Refining a minibinder against Bacillus subtilis YycE

The surface this binder covers on YycE, an uncharacterized protein from Bacillus subtilis, is mostly one exposed helix, along with the end of a neighboring helix and the loop after it. It mixes small hydrophobic side chains with charged and polar ones, and the 90-residue minibinder lays a beta sheet across it. All the structures and binding effects described here come from computation, and none has been measured.

Target sequence: MGKRFSSFQAAQIRIARPTGQLDEIIRFYEEGLCLKRIGEFSQHNGYDGVMFGLPHADYHLEFTQYEGGSTAPVPHPDSLLVFYVPNAVELAAITSKLKHMGYQEVESENPYWSNGGVTIEDPDGWRIVFMNSKGISGK

Starting binder: GDTRMTVYPDDKGRAVGVPVYHDGRYRLFAFPVTDVERTAEATTYTFDVDDQRFRATLTLEDRAAGGPARLDAASARRLLRILLRRLAAE

Predicted structure:
């Protein structure tokens, strides 16, 4: 890869987060968000882990739990995972399901996300936004 | 295998979410609500799938228990059959 005035090429992007409650995280992301489990491991250097694919994206999420125990970091309220969901029917359906499963809608810290968006906390307090928009225009 | 279908109406009556679990996979289907009928004991949500009409009822008792809306057994089997066909076509 060239460096000057060029971007690098990444084959894949992983966003990894520790958790103290892997089973609850699996319930939220796999059952709740209907994300596809694309990989998993157990007892690998003291870690259990699960990876979830994201729709139409080269990104995936990884959650790991250490056997020795750990506390997930307390997230800042502006630390967000945002899904742009232009279909209002789909947005209502996913947020209704999550609330029925017992997950809490919270008021967004930045009021920008309240205009067309619904913010829900995952089991570790990380905020997920479902925004009724096509998102930022890409190519 | 193991198969489950659940109907979650939006609390504002705009849409129903219909998660289907089938052989280790989850898929959330979403349909706009075309009619809402309220009685003292229940709310019934109407939605269309493949030009067929479905009605799901959420009783006050079920709502208080956090339960989903229900369809009669024949309608539930018809809806499930449609949605499983959609899954197979993907």
């Amino acid at each position: 890869m060239g460096k000057r005035f060029s971007s690098f090429q990444a084959a894949q992007i992983r966003i990894a987060r520790p958790t103290g409650q892997l089973d609850e995280i699996i319930r939220f992301y796999e059952e709740g968000l209907c994300l596809k489990r694309i990989g998993e491991f157990s007892q690998h250097n003291g870690y259990d882990g699960v990876m979830f694919g994201l729709p139409h994206a080269d990104y995936h999420l990884e959650f790991t739990q250490y056997e020795g125990g750990s506390t997930a970091p307390v997230p800042h309220p502006d630390s967000l995972l945002v899904f742009y969901v232009p279909n209002a029917v789909e947005l209502a359906a996913i947020t209704s399901k999550l609330k029925h499963m017992g997950y809490q809608e919270v008021e967004s810290e930045n009021p920008y996300w309240s205009n067309g968006g619904v913010t829900i906390e995952d089991p570790d307090g990380w905020r997920i936004v479902f925004m009724n928009s096509k998102g930022i225009s890409g190519k | 295998g193991d198969t489950r279908m659940t109907v979650y109406p939006d609390d504002k009556g705009r849409a129903v979410g219909v998660p289907v679990y089938h052989d280790g996979r989850y898929r959330l289907f979403a349909f706009p609500v075309t009619d809402v009928e309220r009685t003292a004991e229940a709310t019934t949500y109407t939605f269309d799938v493949d030009d067929q009409r479905f009605r799901a009822t959420l009783t006050l008792e079920d709502r208080a228990a956090g339960g989903p809306a229900r369809l009669d057994a024949a309608s539930a089997r018809r809806l499930l059959r449609i949605l499983l066909r959609r899954l197979a076509a993907e």

In the starting model, the binder's first strand places Y8 against target K97 and H100, while P9 makes a backbone hydrogen bond to target S96. On the third strand, L28 rests on target A93, I94 and K97, A30 on V89 and E90, and Y26 on E31 and C34. Every replacement below is in the binder and is made on the running best.

1. L58M/A65R changes a leucine in the sixth strand and an alanine in the first helix, neither in steady contact with the target. When introduced into this binder, the pair greatly improves predicted binding and is carried forward. Neither new residue makes steady contact either, so the contacts do not explain the gain, and neither replacement can be credited alone.

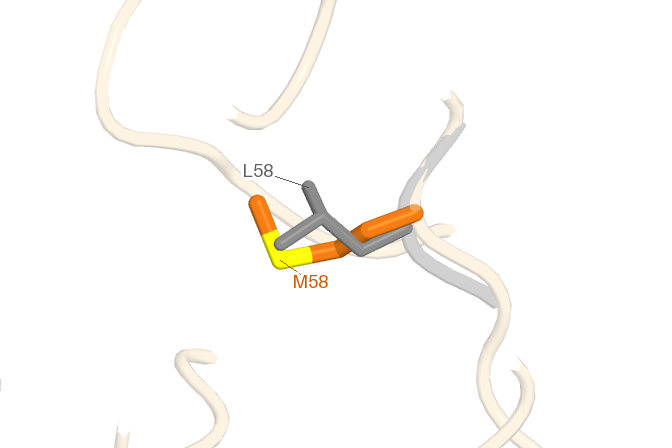
L58M is shown with the old side chain gray and the new one orange; target residues, blue in close-ups, are too distant to appear here. Here and below, any dashes link polar atoms that lie close in one sampled model; a bond that most other predictions lack is treated as absent in the text.

2. Y8D/G66Q replaces the tyrosine lying against target K97 and H100, and a loop glycine whose backbone hydrogen bonds to H100. When these are applied, binding should weaken sharply, so both are dropped. The binder can no longer be placed reliably on the target. Losing the aromatic packing is a plausible cause, though the glutamine may contribute.

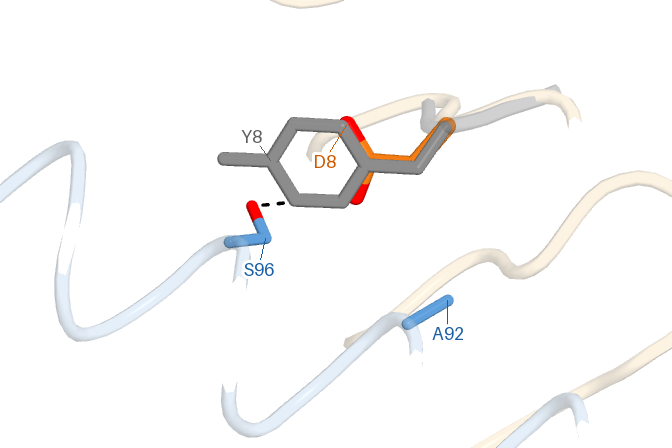
Y8D is shown near target A92 and S96, with the old binder laid onto the new pose.

3. L28D/A30Y changes two third-strand residues, the leucine on target A93, I94 and K97 and the alanine on V89 and E90. In comparison to the running best, this binder shows a large loss of predicted affinity and is discarded. D28 forms a salt bridge with target K97 but gives up A93 and I94, which Y30 now touches, and binder P9 loses its hydrogen bond to S96. A charge on a hydrophobic patch, a bulky ring shifting the sheet, or both may outweigh the new ion pair.

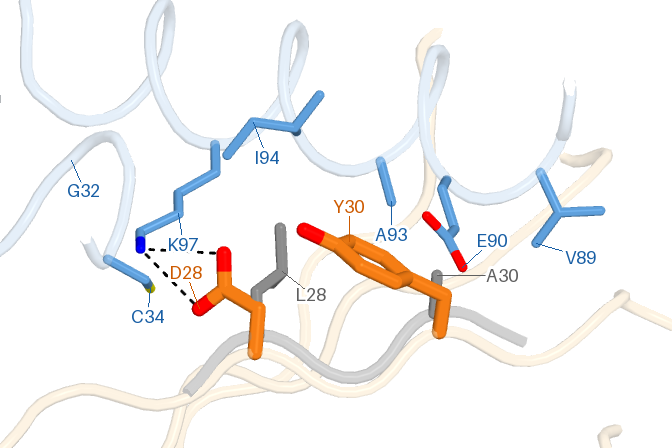
L28D/A30Y is shown with target residues including V89, E90, A93, I94 and K97.

4. R25E/G66N replaces a third-strand arginine with no steady contact and the glycine bonded to target H100. As modeled, the pair appears to enhance binding slightly, and both replacements are kept. E25 forms a salt bridge with target K36, a lysine that arginine would tend to repel. N66 retains the backbone bond to H100 and adds a hydrogen bond to the backbone of target K99. Either could account for the gain.

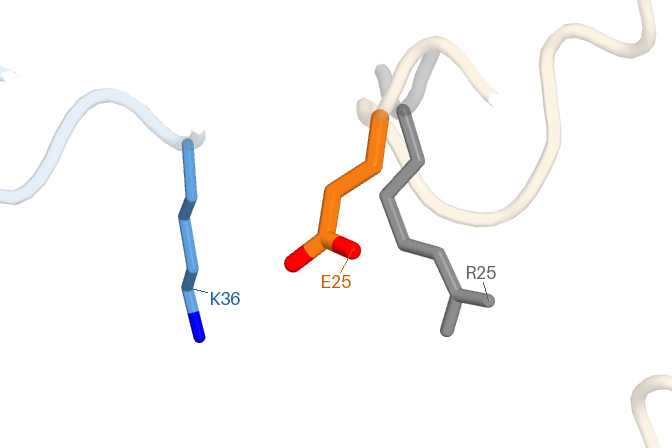
R25E is shown with target K36.

5. The binder is altered by N66L, removing the asparagine that bonds to target K99 and H100. Its predicted grip stays about as it was, and N66 remains. Leucine keeps the backbone bond to H100 but loses the bond to K99, suggesting that the latter is worth little on balance.

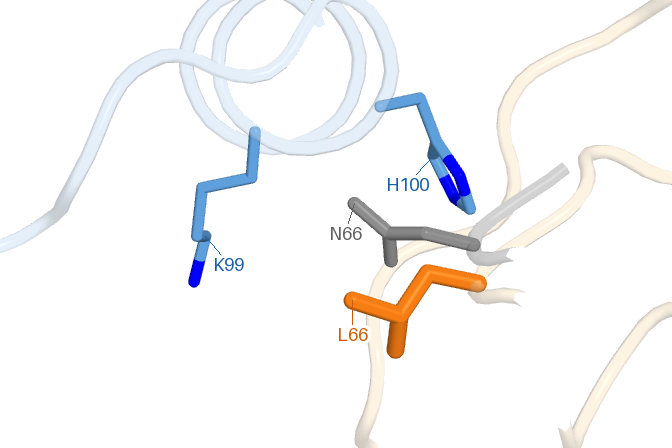
N66L is shown with target K99 and H100.

6. E25Y replaces the glutamate paired with target K36. When introduced, it has essentially no effect on predicted binding, so E25 stays. Tyrosine still lies against K36 without the salt bridge, so packing along the lysine may serve about as well as pairing with its charge.

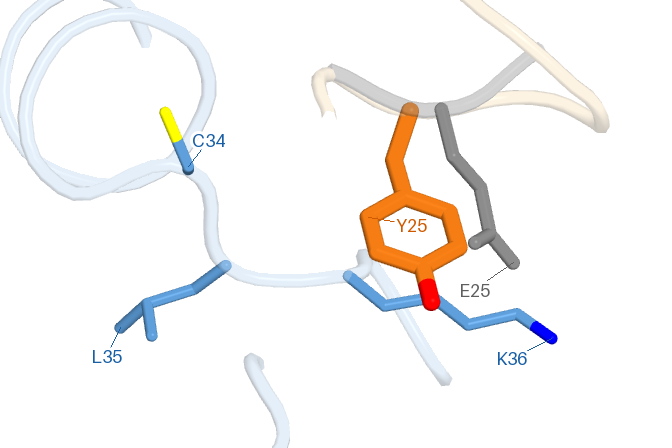
E25Y is shown with target C34, L35 and K36.

7. P9A changes the first-strand proline, which in the running best makes backbone hydrogen bonds to target S96 and H100. When it is applied, binding should persist nearly unchanged, and proline is retained. Alanine makes both bonds too, probably because they depend on where the main chain lies and do not need the ring.

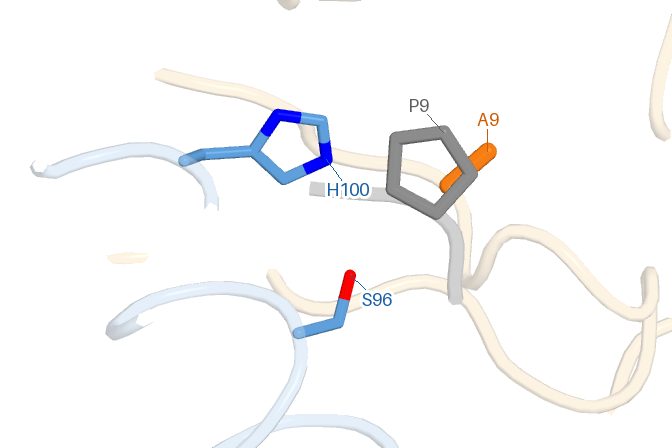
P9A is shown with target S96 and H100.

8. G67R replaces a loop glycine that only grazes target H100. Compared with the running best, the binder carrying it shows a slight gain in predicted affinity, and R67 is carried forward. The arginine finds no steady partner on the target. Binder P19 picks up contact with target K97 while some contacts elsewhere lapse, leaving no clear explanation.

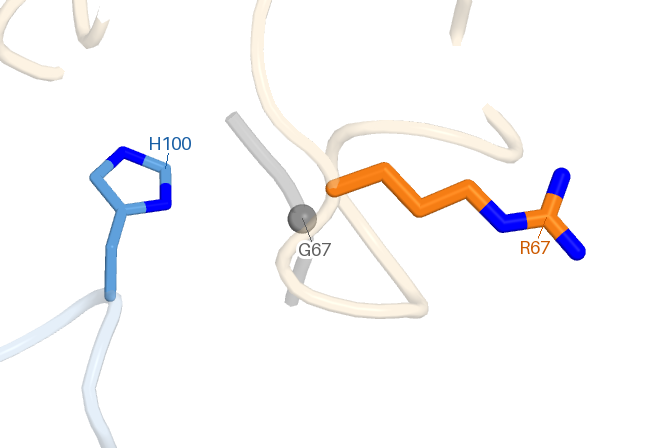
G67R is shown with target H100.

9. P32E replaces a third-strand proline resting on target V89. In the model it appears to enhance binding slightly, and it joins the running best. Glutamate only brushes V89, but binder Y8 gains packing and a backbone hydrogen bond with target S96. The benefit may be indirect, since proline lacks a backbone NH and often fits poorly in a strand.

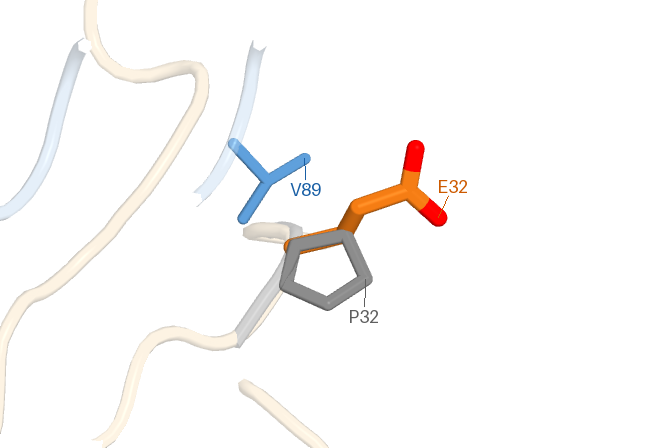
P32E is shown with target V89.

10. The binder is altered by D51G/R70E, at two loop positions without steady target contact. Its grip is predicted to stay much the same, and neither is kept. The new residues do not engage the target either, which fits a neutral result.

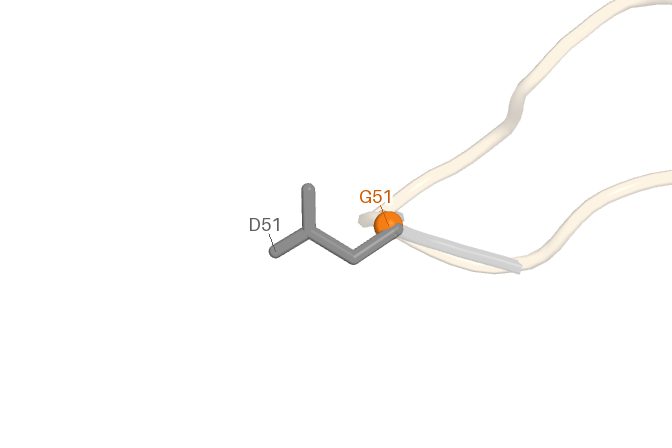
D51G is shown, with no target residue near enough to draw.

11. P19D/D35A changes residues in the second and fourth strands, neither steadily touching the target in the running best. Introducing them has little effect on computed binding, and they are set aside. D19 forms a salt bridge with target K97, while A35 stays out of contact. An exposed ion pair may barely repay the cost of stripping water from its charges.

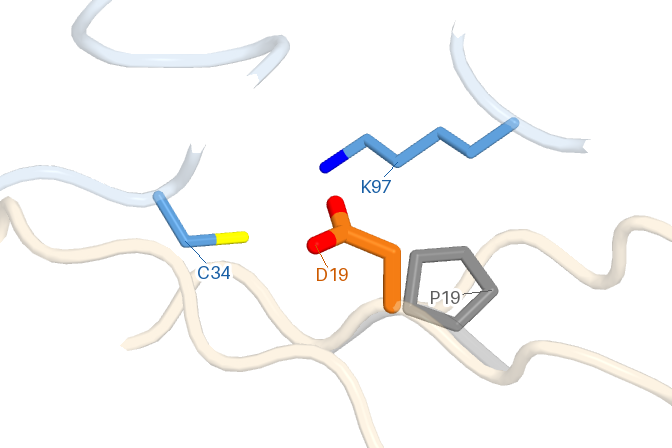
P19D is shown with target C34 and K97.

12. D11Y/Y26K replaces a loop aspartate that now pairs with target K99, and the tyrosine covering target E30, E31 and C34. When both are applied, binding should weaken greatly, and the running best stands. No dependable pose emerges. Lysine might seem a match for two glutamates, but it probably cannot reproduce the ring's broad packing. The change at position 11 may also cost something.

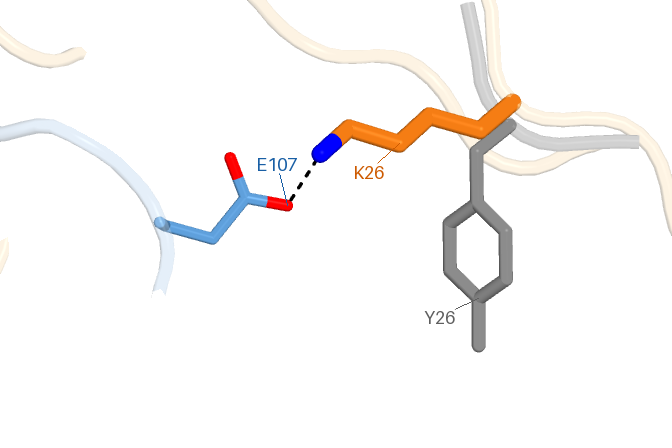
Y26K is shown near target E107, with the old binder laid onto the new pose.

13. Y8T/Y26A removes two tyrosines, the first on target S96, K97 and H100 and the second on E30, E31 and C34. Against the running best, this binder shows a large loss of expected affinity and is dropped. Its position on the target becomes uncertain. The smaller side chains likely leave too much surface uncovered, although the two losses cannot be weighed separately.

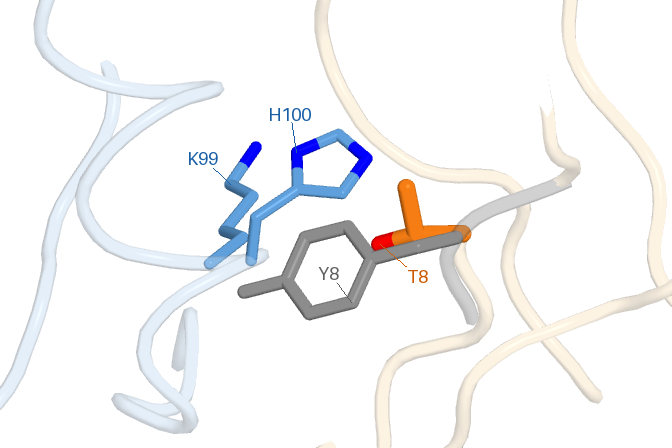
Y8T is shown near target K99 and H100, with the old binder laid onto the new pose.

14. A30V/E32W enlarges the alanine against target V89 and E90 and the glutamate at the edge of V89. What is modeled here appears to impair binding severely, and neither is kept. The prediction settles on no trustworthy arrangement. Crowding against the helix is a reasonable guess, consistent with design 3, but position 30 is never changed alone.

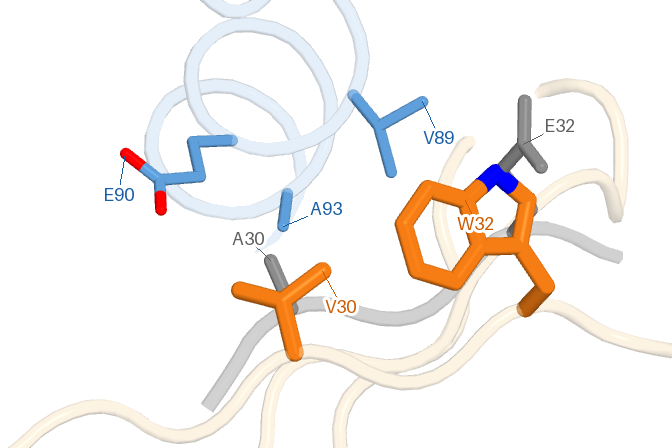
A30V/E32W is shown with target V89, E90 and A93.

15. The binder is altered by P9H/V16L, at the proline bonded to target S96 and a second-strand valine just reaching A93. Its predicted grip is loosened, so both are dropped. H9 keeps the backbone bond and L16 remains marginal, but binder Y8 loses its bond to S96, and N66 loses its bond to target K99 and its packing on H100. Added bulk at either site may nudge this edge out of place.

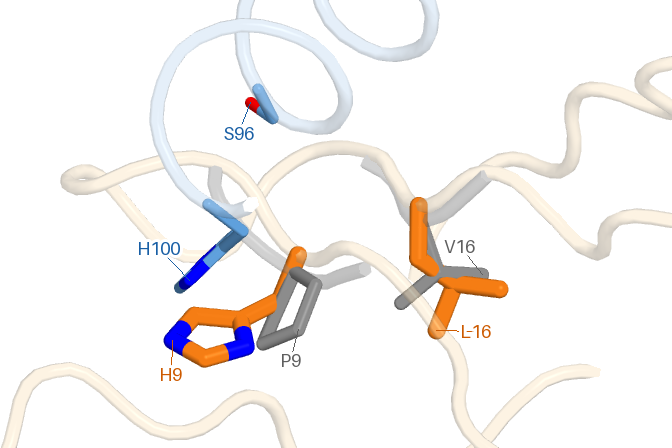
P9H/V16L is shown with target S96 and H100.

16. D11E lengthens the loop aspartate that pairs with target K99. When introduced, it has no appreciable effect on predicted binding, and D11 stays. Glutamate makes only glancing contact with K99, which suggests the salt bridge is dispensable.

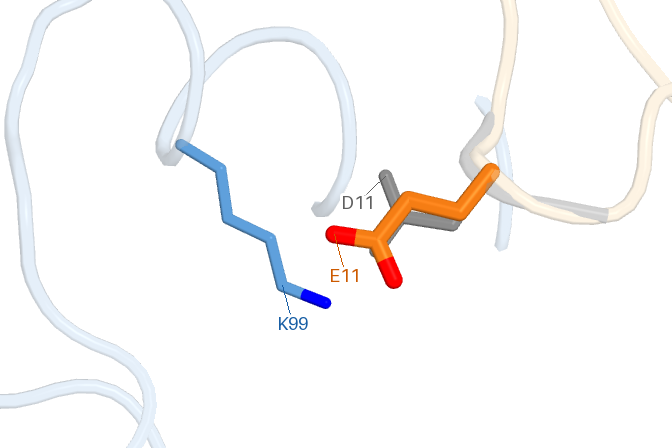
D11E is shown with target K99.

The best overall is design 9, which carries R25E/P32E/L58M/A65R/G66N/G67R. It has a confidently modeled interface and is predicted to bind far better than the start.

Final binder: GDTRMTVYPDDKGRAVGVPVYHDGEYRLFAFEVTDVERTAEATTYTFDVDDQRFRATMTLEDRARNRPARLDAASARRLLRILLRRLAAE

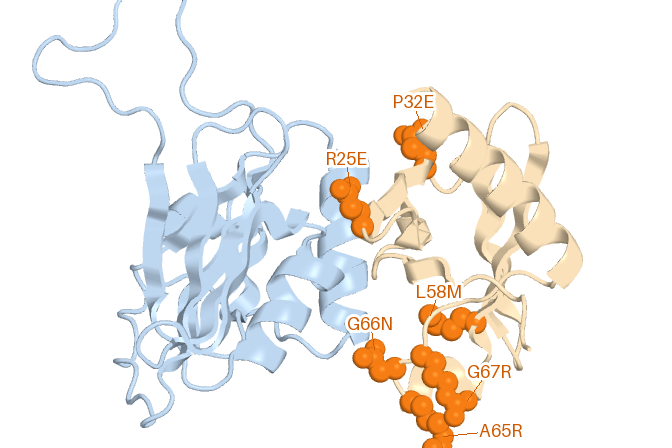
The final complex is shown with the target pale blue, the binder pale orange and the side chains that differ from the start as orange spheres.

For this target, the predictions favor a sheet with aromatic residues at binder positions 8 and 26, the first over target S96, K97 and H100 and the second over E30, E31 and C34. They also favor a hydrophobic residue at 28 against target A93, I94 and K97, and a very small one at 30 against V89 and E90. These preferences are inferred from paired replacements. Binder M58 and R65 are worth keeping together, although their large predicted benefit is unexplained, and R67, E32 and the E25/N66 pair each add a little.

The rim looks more tolerant. Binder position 9 bonds through its backbone and accepts proline or alanine, 11 takes either acidic residue, 25 takes glutamate or tyrosine, and 66 takes asparagine or leucine. Salt bridges to target K36, K97 and K99 appear to count for little individually. The predictions argue against removing the two tyrosines, adding bulk near target V89 and A93, or trading hydrophobic packing for a charge pair.